The target, a STAS/SEC14 domain-containing protein from Maribacter: MGWKSEYNNVENIMELTLEGVMDFKTLTEAIFIIVESAKNHNTVKYLADCRLVMTEFGRGQIFELINRFFPEWDIPIGSIVSIIEPKDIDAKTKAEFYVYAVKKLGWDADIFPNRKRALEWLNKH

The starting binder, a nanobody: QVQLQESGGGLVQAGDSLRLSCTTSGSFTNKYTMGWFRQAPGEEREFGASINRHGRTNYADSVKGRFTISRDNAKNTVYLQMNSLKAEDTAVYYCAASLYFSPLRPEEYYYWGQGTQVTVSS

Co-folded model of the target and the binder:
């Protein structure tokens, strides 16, 4: 399985790890499950570890995910997403576009070079 | 882990009605698009009907007007009411679940049941 999720009860955040070749179908399922789990734990904070992911989807699919799927999932206003940047250049570009797009939805999001910085940013919110 | 289980298949005569049920192992029917596919011997799985989490339905032209998909989220169950059955409706019927809005192709579905046989005799 190219992804896993975990609730970090110390920090009250949902952690998602993506690795390997990720297609749109798998990405959509991973995000849906972590969003449902976040609701169950009453958190709007997410940490996404994307260091080892490569993507088989385009910006159009990212746009569809954010603008059509997310509204149907009733994601809480003010969601906060911290991303540990992918090492793969194409995947990093996709993650940067994701950050740009969710910020237009009113989320607070950013991308970082390592886990320490990603967590520090997330915990300041 | 999601489990889907079809029931209600059987042998009927042309013109008869039959109701298929698909029970899920969790609260799935209010979160996923649920669909019914069918597969006749030697053929690929063919889309029949779907109902998304908001209740919007979609039907293949071959069953439109005769089949009705519905759900009962409290029972974690999706139904396919099949009326005016024809011999060409003979197939194994599969229940499936997807996160897509209007998934028409089998590869867009994440989870599948084992199938239930429907046989329509002349």
């Amino acid at each position: 399985m190219g992804w896993k999720s975990e609730y970090n009860n110390v920090e009250n955040i949902m952690e998602l790890t993506l690795e390997g070749v990720m297609d749109f179908k798998t990405l959509t399922e991973a995000i849906f499950i972590i969003v449902e789990s976040a609701k169950n734990h009453n958190t709007v904070k997410y940490l996404a570890d994307c260091r080892l992911v490569m993507t088989e989807f385009g910006r159009g699919q990212i746009f569809e995910l954010i603008n059509r799927f997310f509204p149907e999932w009733d994601i809480p206003i003010g969601s906060i997403v911290s991303i540990i940047e992918p090492k793969d250049i194409d995947a990093k570009t996709k993650a940067e576009f994701y950050v740009y797009a969710v910020k237009k939805l009113g989320w607070d999001a950013d991308i970082f070079p390592n886990r320490k910085r990603a967590l520090e940013w997330l915990n300041k919110h | 882990q999601v489990q889907l289980q079809e029931s209600g298949g059987g042998l009927v005569q042309a013109g008869d009605s039959l109701r298929l049920s698909c029970t899920t192992s969790g609260s799935f029917t209010n979160k996923y698009t649920m669909g019914w596919f069918r597969q006749a011997p030697g053929e690929e799985r063919e889309f029949g009907a779907s109902i998304n989490r908001h209740g919007r339905t979609n039907y293949a032209d071959s069953v439109k007007g005769r089949f009705t998909i519905s759900r009962d989220n409290a029972k974690n169950t999706v139904y396919l009411q099949m009326n005016s059955l024809k011999a060409e409706d003979t197939a194994v019927y599969y229940c499936a679940a997807s996160l897509y809005f209007s998934p028409l192709r089998p590869e867009e579905y994440y989870y599948w049941g084992q199938g239930t046989q429907v046989t329509v005799s002349s």

The target site is mostly helical. It combines aromatic residues (Phe24, Phe32, Phe69, Trp73) with acidic ones (Glu29, Glu36, Glu72 and, in a loop, Asp74) and basic ones (Lys25, Lys39, Arg68). Numbering runs sequentially along each chain and follows no antibody scheme. All structures and changes in binding here come from computation rather than measurement.

Q: With the starting nanobody as the baseline, what does leucine in place of Phe101 in CDR3 do?

A: Predicted binding is weaker. Phenylalanine rests against the target's Arg68, Phe69 and Glu72, whereas the variant cannot be placed reliably. Leucine may fit this patch less well.

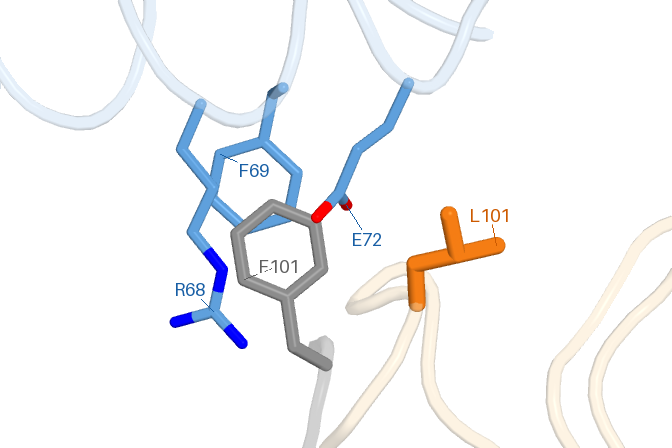
Leucine (orange) in place of Phe101 (gray), with target Arg68, Phe69 and Glu72 (blue). Each close-up shows one of several predicted models, with close polar atoms joined by dashes; the text counts only contacts that most of the models share.

Q: What about aspartate in place of Tyr110 in CDR3?

A: It weakens predicted binding. Tyrosine hydrogen-bonds to the backbone of target Lys25 and lies against Lys25 and Glu29. The variant has no dependable pose, but repulsion from Glu29 is a plausible cause.

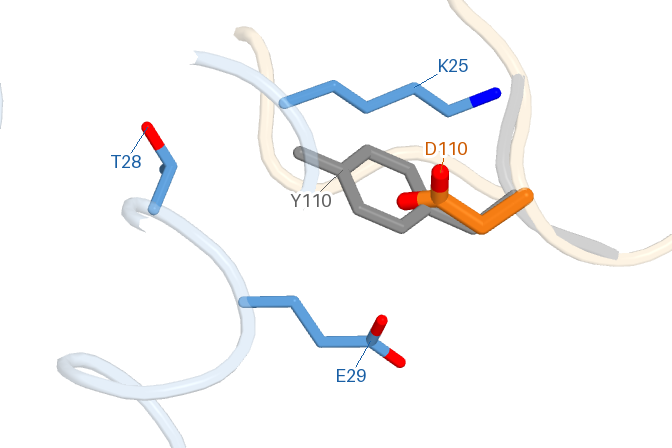
Aspartate in place of Tyr110, overlaid on the baseline pose, with target Lys25, Thr28 and Glu29.

Q: How does tryptophan in place of Glu108 in CDR3 fare?

A: Predicted binding is again weaker. Glutamate only grazes target Lys25, and the variant's placement is uncertain, so the contacts offer no explanation.

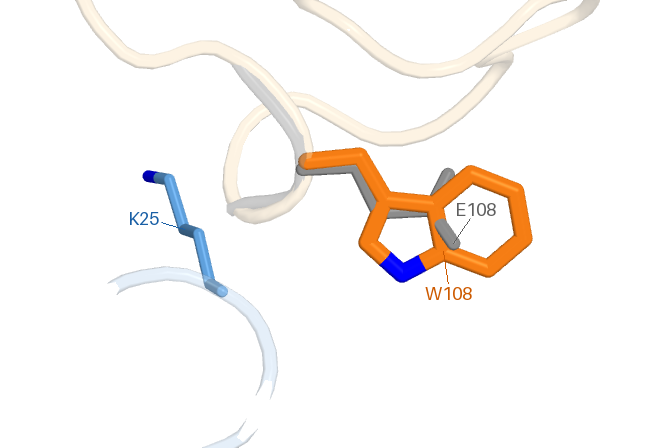
Tryptophan in place of Glu108, with target Lys25.

Q: What follows from leucine in place of Tyr32 in CDR1?

A: Predicted binding is stronger, and this variant becomes the baseline. Like tyrosine, leucine sits against target Phe32. The benefit may arise elsewhere: binder Phe28 now meets target Glu36, and binder Arg53 takes over from Lys31 in a salt bridge to that glutamate. This comes despite Arg53 nearing the target's positive Lys39 and binder Glu107 losing its backbone hydrogen bond to target Lys25.

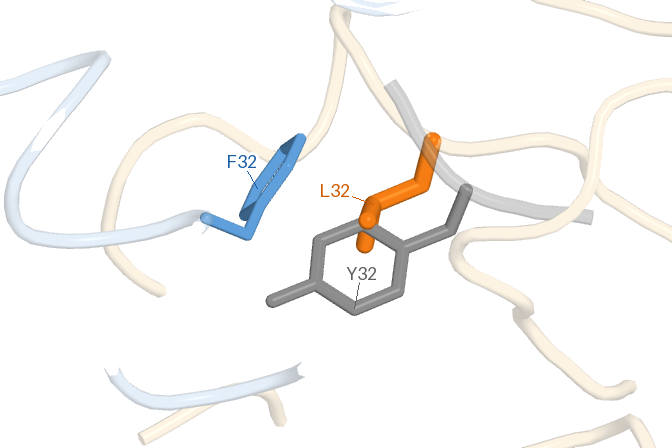
Leucine in place of Tyr32, with target Phe32.

Q: What does proline in place of Phe101 in CDR3 do?

A: Predicted binding is much stronger, and the substitution is kept. In the baseline, phenylalanine touches target Glu72 and makes a backbone hydrogen bond to it. Proline gives up that bond but nestles against target Arg68, Phe69 and Glu72, and its ring may hold the loop in a suitable shape. Binder Phe28, Asn52 and Arg53 gain contacts with target Phe32, Glu72 and Trp73 respectively, while binder Leu99 leaves target Thr28.

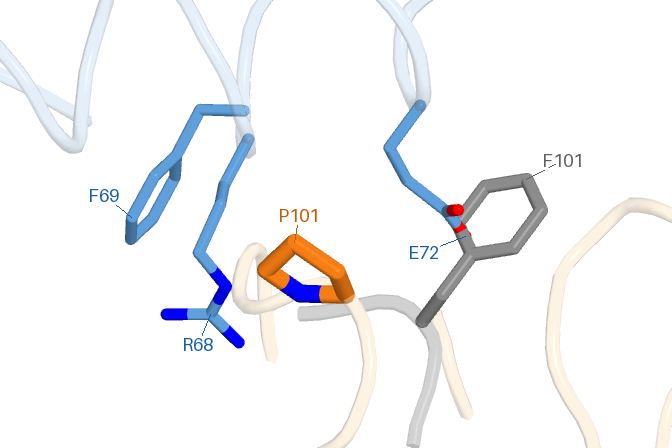
Proline in place of Phe101, with target Arg68, Phe69 and Glu72.

Q: And tyrosine in place of Arg53 in CDR2?

A: Predicted binding is far weaker. Arginine forms salt bridges with target Glu36 and Asp74 and leans on Trp73, whereas neutral tyrosine only hydrogen-bonds to the backbone of target Glu72. The missing charge probably matters, and the binder's neighboring Asn52 and His54 lose hydrogen bonds too.

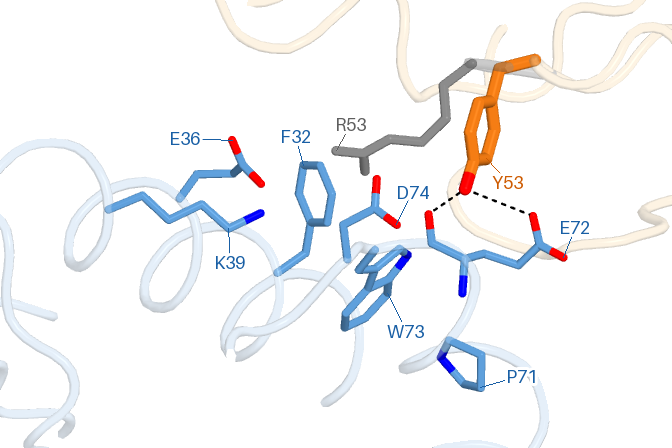
Tyrosine in place of Arg53, with target Glu36, Glu72, Trp73 and Asp74.

Q: What happens with leucine in place of Tyr111 in CDR3?

A: The variant is predicted to bind more weakly. Tyrosine hydrogen-bonds to target Glu29, while leucine makes no lasting contact. Binder Lys31 regains its salt bridge, but Phe28 leaves target Glu36, and the binder's Glu107 and Tyr109 lose backbone hydrogen bonds to target Lys25. These wider losses may account for the result.

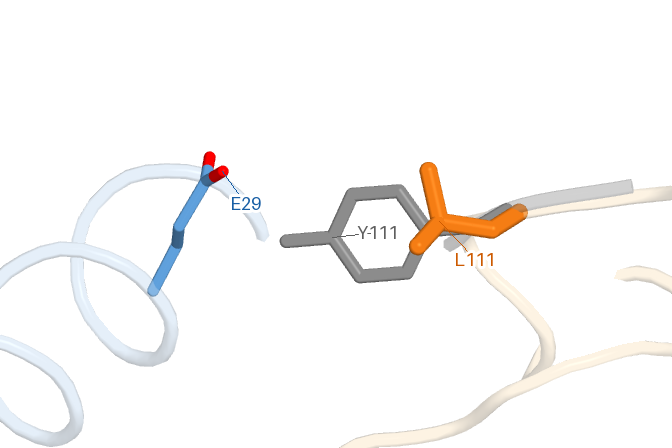
Leucine in place of Tyr111, with target Glu29.

Q: How does arginine in place of Ser102 in CDR3 compare?

A: Predicted binding is about the same, so the baseline stands. Serine merely brushes target Arg68 and arginine finds no stable partner, suggesting that neither contributes much.

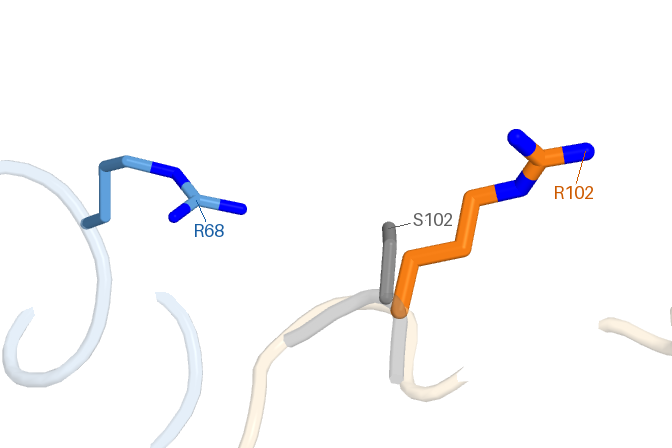
Arginine in place of Ser102, with target Arg68.

Q: What about proline in place of Leu99 in CDR3?

A: Predicted binding strengthens greatly, making this the new baseline. Proline retains leucine's contact with target Phe32 and its backbone hydrogen bond to Trp73, but not its contact with Glu29. Binder Tyr100 now reaches target Thr28, and binder Tyr110 shifts its hydrogen bond from Thr28 to the Lys25 backbone. Binder Asn52 and Pro101 let go of target Glu72 and Arg68 respectively. With contacts both gained and lost, a stiffer loop may be the advantage.

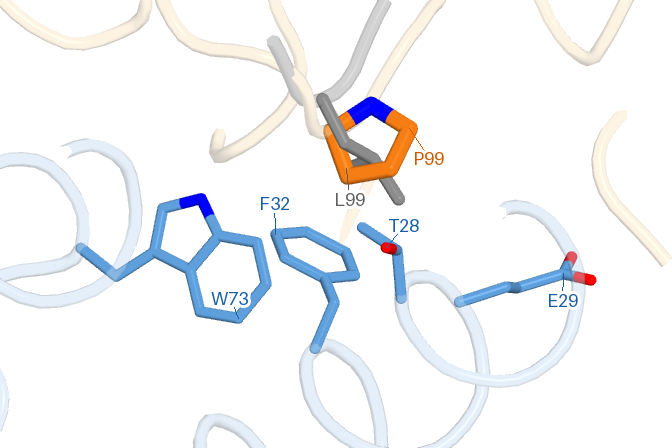
Proline in place of Leu99, with target Thr28, Glu29, Phe32 and Trp73.

Q: What does serine in place of Tyr110 in CDR3 do?

A: It leaves predicted binding essentially unchanged and is not adopted. Serine loses tyrosine's contacts with target Lys25 but still touches Glu29, hydrogen-bonding to it as binder Tyr111 stops doing so. That bond, with new packing of binder Pro99 against target Thr28 and Glu29, may compensate.

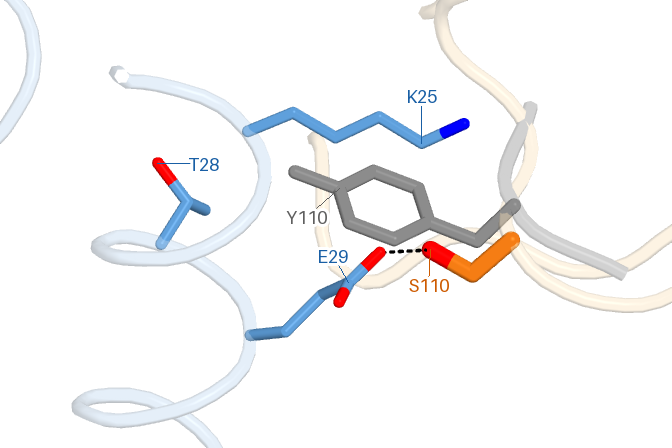
Serine in place of Tyr110, with target Lys25, Thr28 and Glu29.

Q: And methionine in place of Tyr100 in CDR3?

A: Weaker binding is predicted. Tyrosine spans target Thr28 and Phe69, while methionine reaches only Phe69, so a broad ring may cover this surface better. Binder Asn52 and Tyr110 gain contacts, but Arg53 loses its salt bridge to target Asp74.

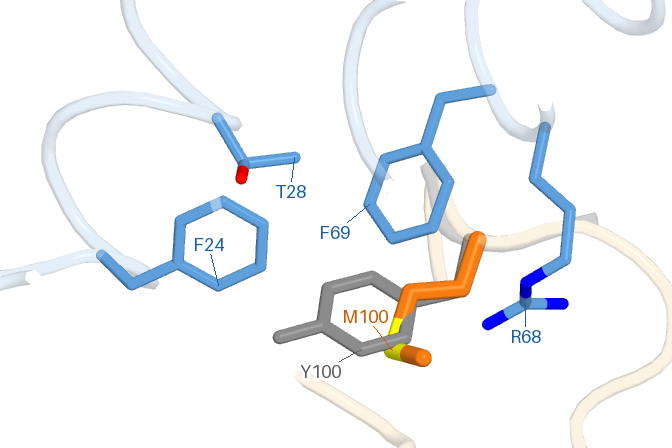
Methionine in place of Tyr100, with target Phe24, Thr28, Arg68 and Phe69.

Q: How does threonine in place of Arg53 in CDR2 fare?

A: Predicted binding is much weaker. Arginine's links to target Glu36, Asp74 and Trp73 give way to a glancing touch on Glu72, and binder His54 loses its hydrogen bond to Asp74. Short and uncharged, threonine seems unable to bridge these acids.

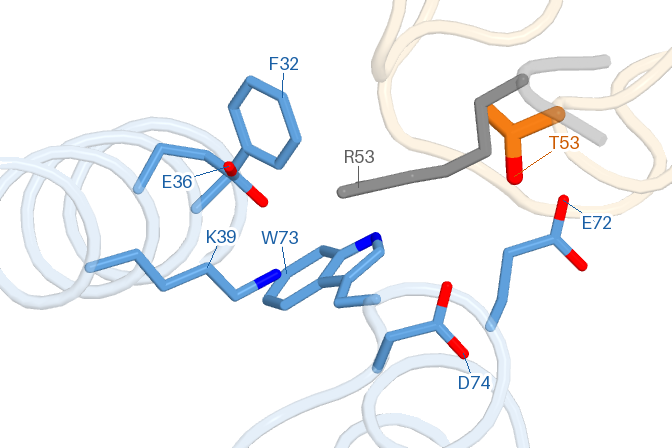
Threonine in place of Arg53, with target Glu36, Glu72, Trp73 and Asp74.

Q: What follows from phenylalanine in place of Tyr111 in CDR3?

A: Predicted binding holds level, and tyrosine stays. Lacking the hydroxyl, phenylalanine only skims target Glu29, which suggests that tyrosine's hydrogen bond there is dispensable.

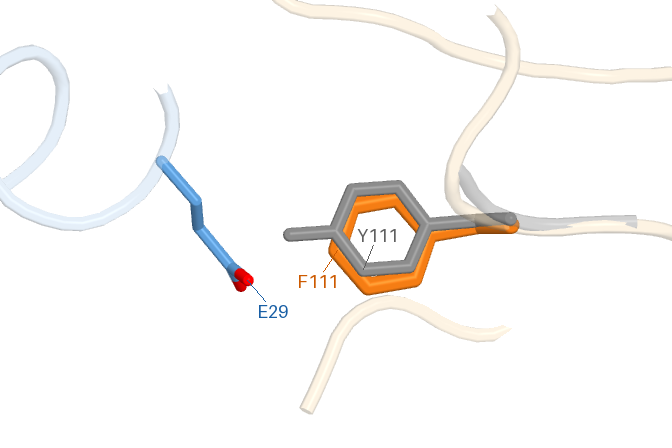
Phenylalanine in place of Tyr111, with target Glu29.

Q: What happens with alanine in place of Tyr110 in CDR3?

A: This weakens predicted binding. Alanine still touches target Glu29 but loses the packing and hydrogen bond at Lys25, although binder Pro99 gains contact with target Thr28. Unlike serine, it has no hydroxyl for a replacement bond, which may explain the difference.

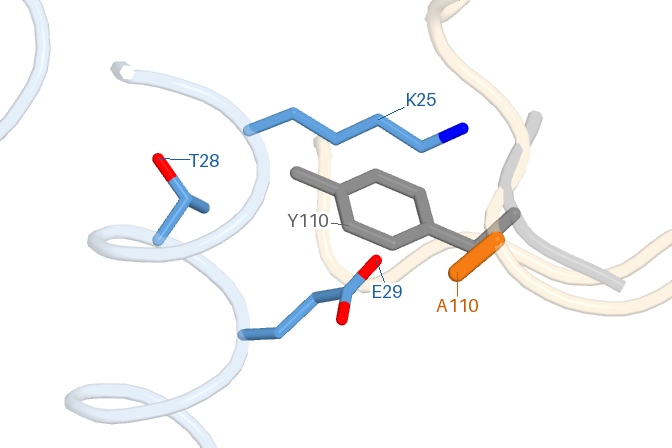
Alanine in place of Tyr110, with target Lys25, Thr28 and Glu29.

Q: And asparagine in place of Tyr111 in CDR3?

A: Predicted binding hardly moves, so the baseline remains. Asparagine has no consistent contact with the target, again implying that the hydrogen bond to target Glu29 adds little.

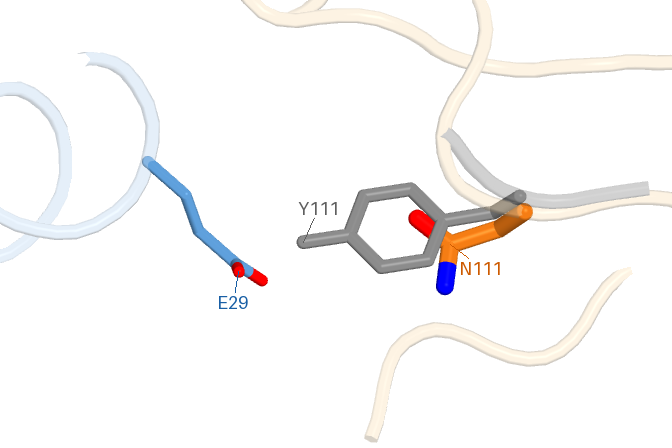
Asparagine in place of Tyr111, with target Glu29.

Q: How does leucine in place of Lys31 in CDR1 compare?

A: Predicted binding is weaker. Both side chains lie against target Phe32 and Glu36, so the cause may be indirect: binder Phe28 loses touch with target Ser37, and binder Arg53 loses its salt bridge to target Asp74. Lysine's charge may also suit this acidic area.

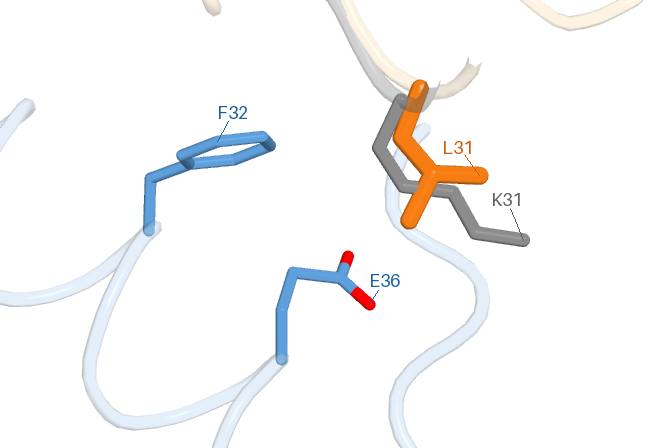
Leucine in place of Lys31, with target Phe32 and Glu36.

Q: What does tryptophan in place of Arg53 in CDR2 do?

A: Far weaker binding is predicted. Tryptophan rests against target Glu72 and Trp73 and hydrogen-bonds to the Glu72 backbone, but the salt bridges to target Glu36 and Asp74 vanish. Bulk apparently cannot replace charge here.

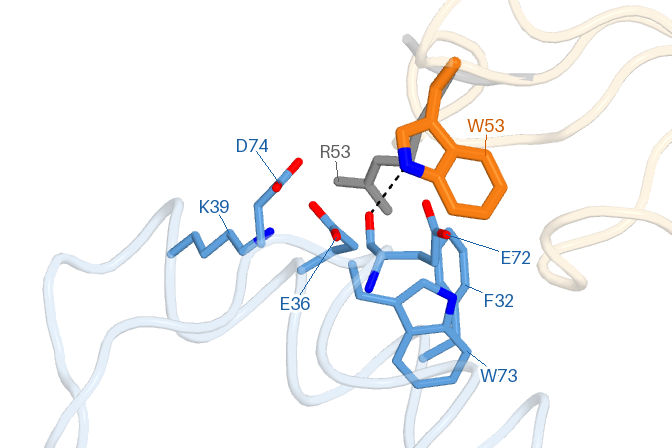
Tryptophan in place of Arg53, with target Glu36, Glu72, Trp73 and Asp74.

Q: What about glutamate in place of Phe28 in CDR1?

A: Predicted binding weakens. Phenylalanine covers target Phe32, Ile33, Glu36 and Ser37, while glutamate keeps no regular contact. A negative side chain probably suits this partly hydrophobic, partly acidic patch poorly.

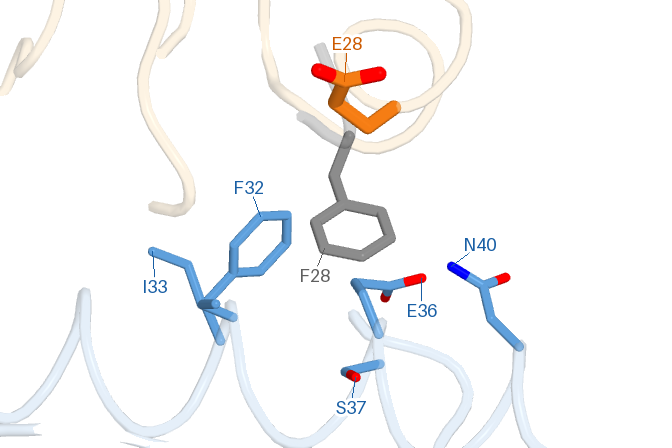
Glutamate in place of Phe28, with target Phe32, Ile33, Glu36 and Ser37.

The best design overall has leucine in place of Tyr32, proline in place of Leu99 and proline in place of Phe101. Its interface is confidently modelled, and its predicted binding is much stronger than the starting nanobody's.

Its sequence: QVQLQESGGGLVQAGDSLRLSCTTSGSFTNKLTMGWFRQAPGEEREFGASINRHGRTNYADSVKGRFTISRDNAKNTVYLQMNSLKAEDTAVYYCAASPYPSPLRPEEYYYWGQGTQVTVSS

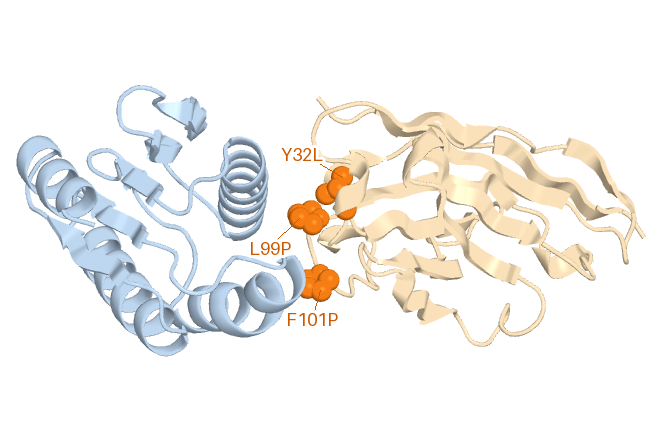
The final complex, with the target pale blue, the binder pale orange and the substituted side chains as orange spheres.

Against this target, the predictions favor a binder with arginine at position 53, pairing with target Glu36 and Asp74, and prolines at 99 and 101, set against target Phe32 and Phe69 respectively. They also favor binder Phe28, Lys31 and Leu32 around target Phe32, and an aromatic ring at binder position 100 across target Thr28 and Phe69. Binder position 110 does best with a hydroxyl, from tyrosine or serine, while 111 accepts tyrosine, phenylalanine or asparagine.

Above all, the predictions argue against uncharged replacements for the binder's Arg53. They also disfavor acidic side chains at binder positions 28 and 110, leucine at 31, 101 or 111, methionine at 100, tryptophan at 108 and alanine at 110.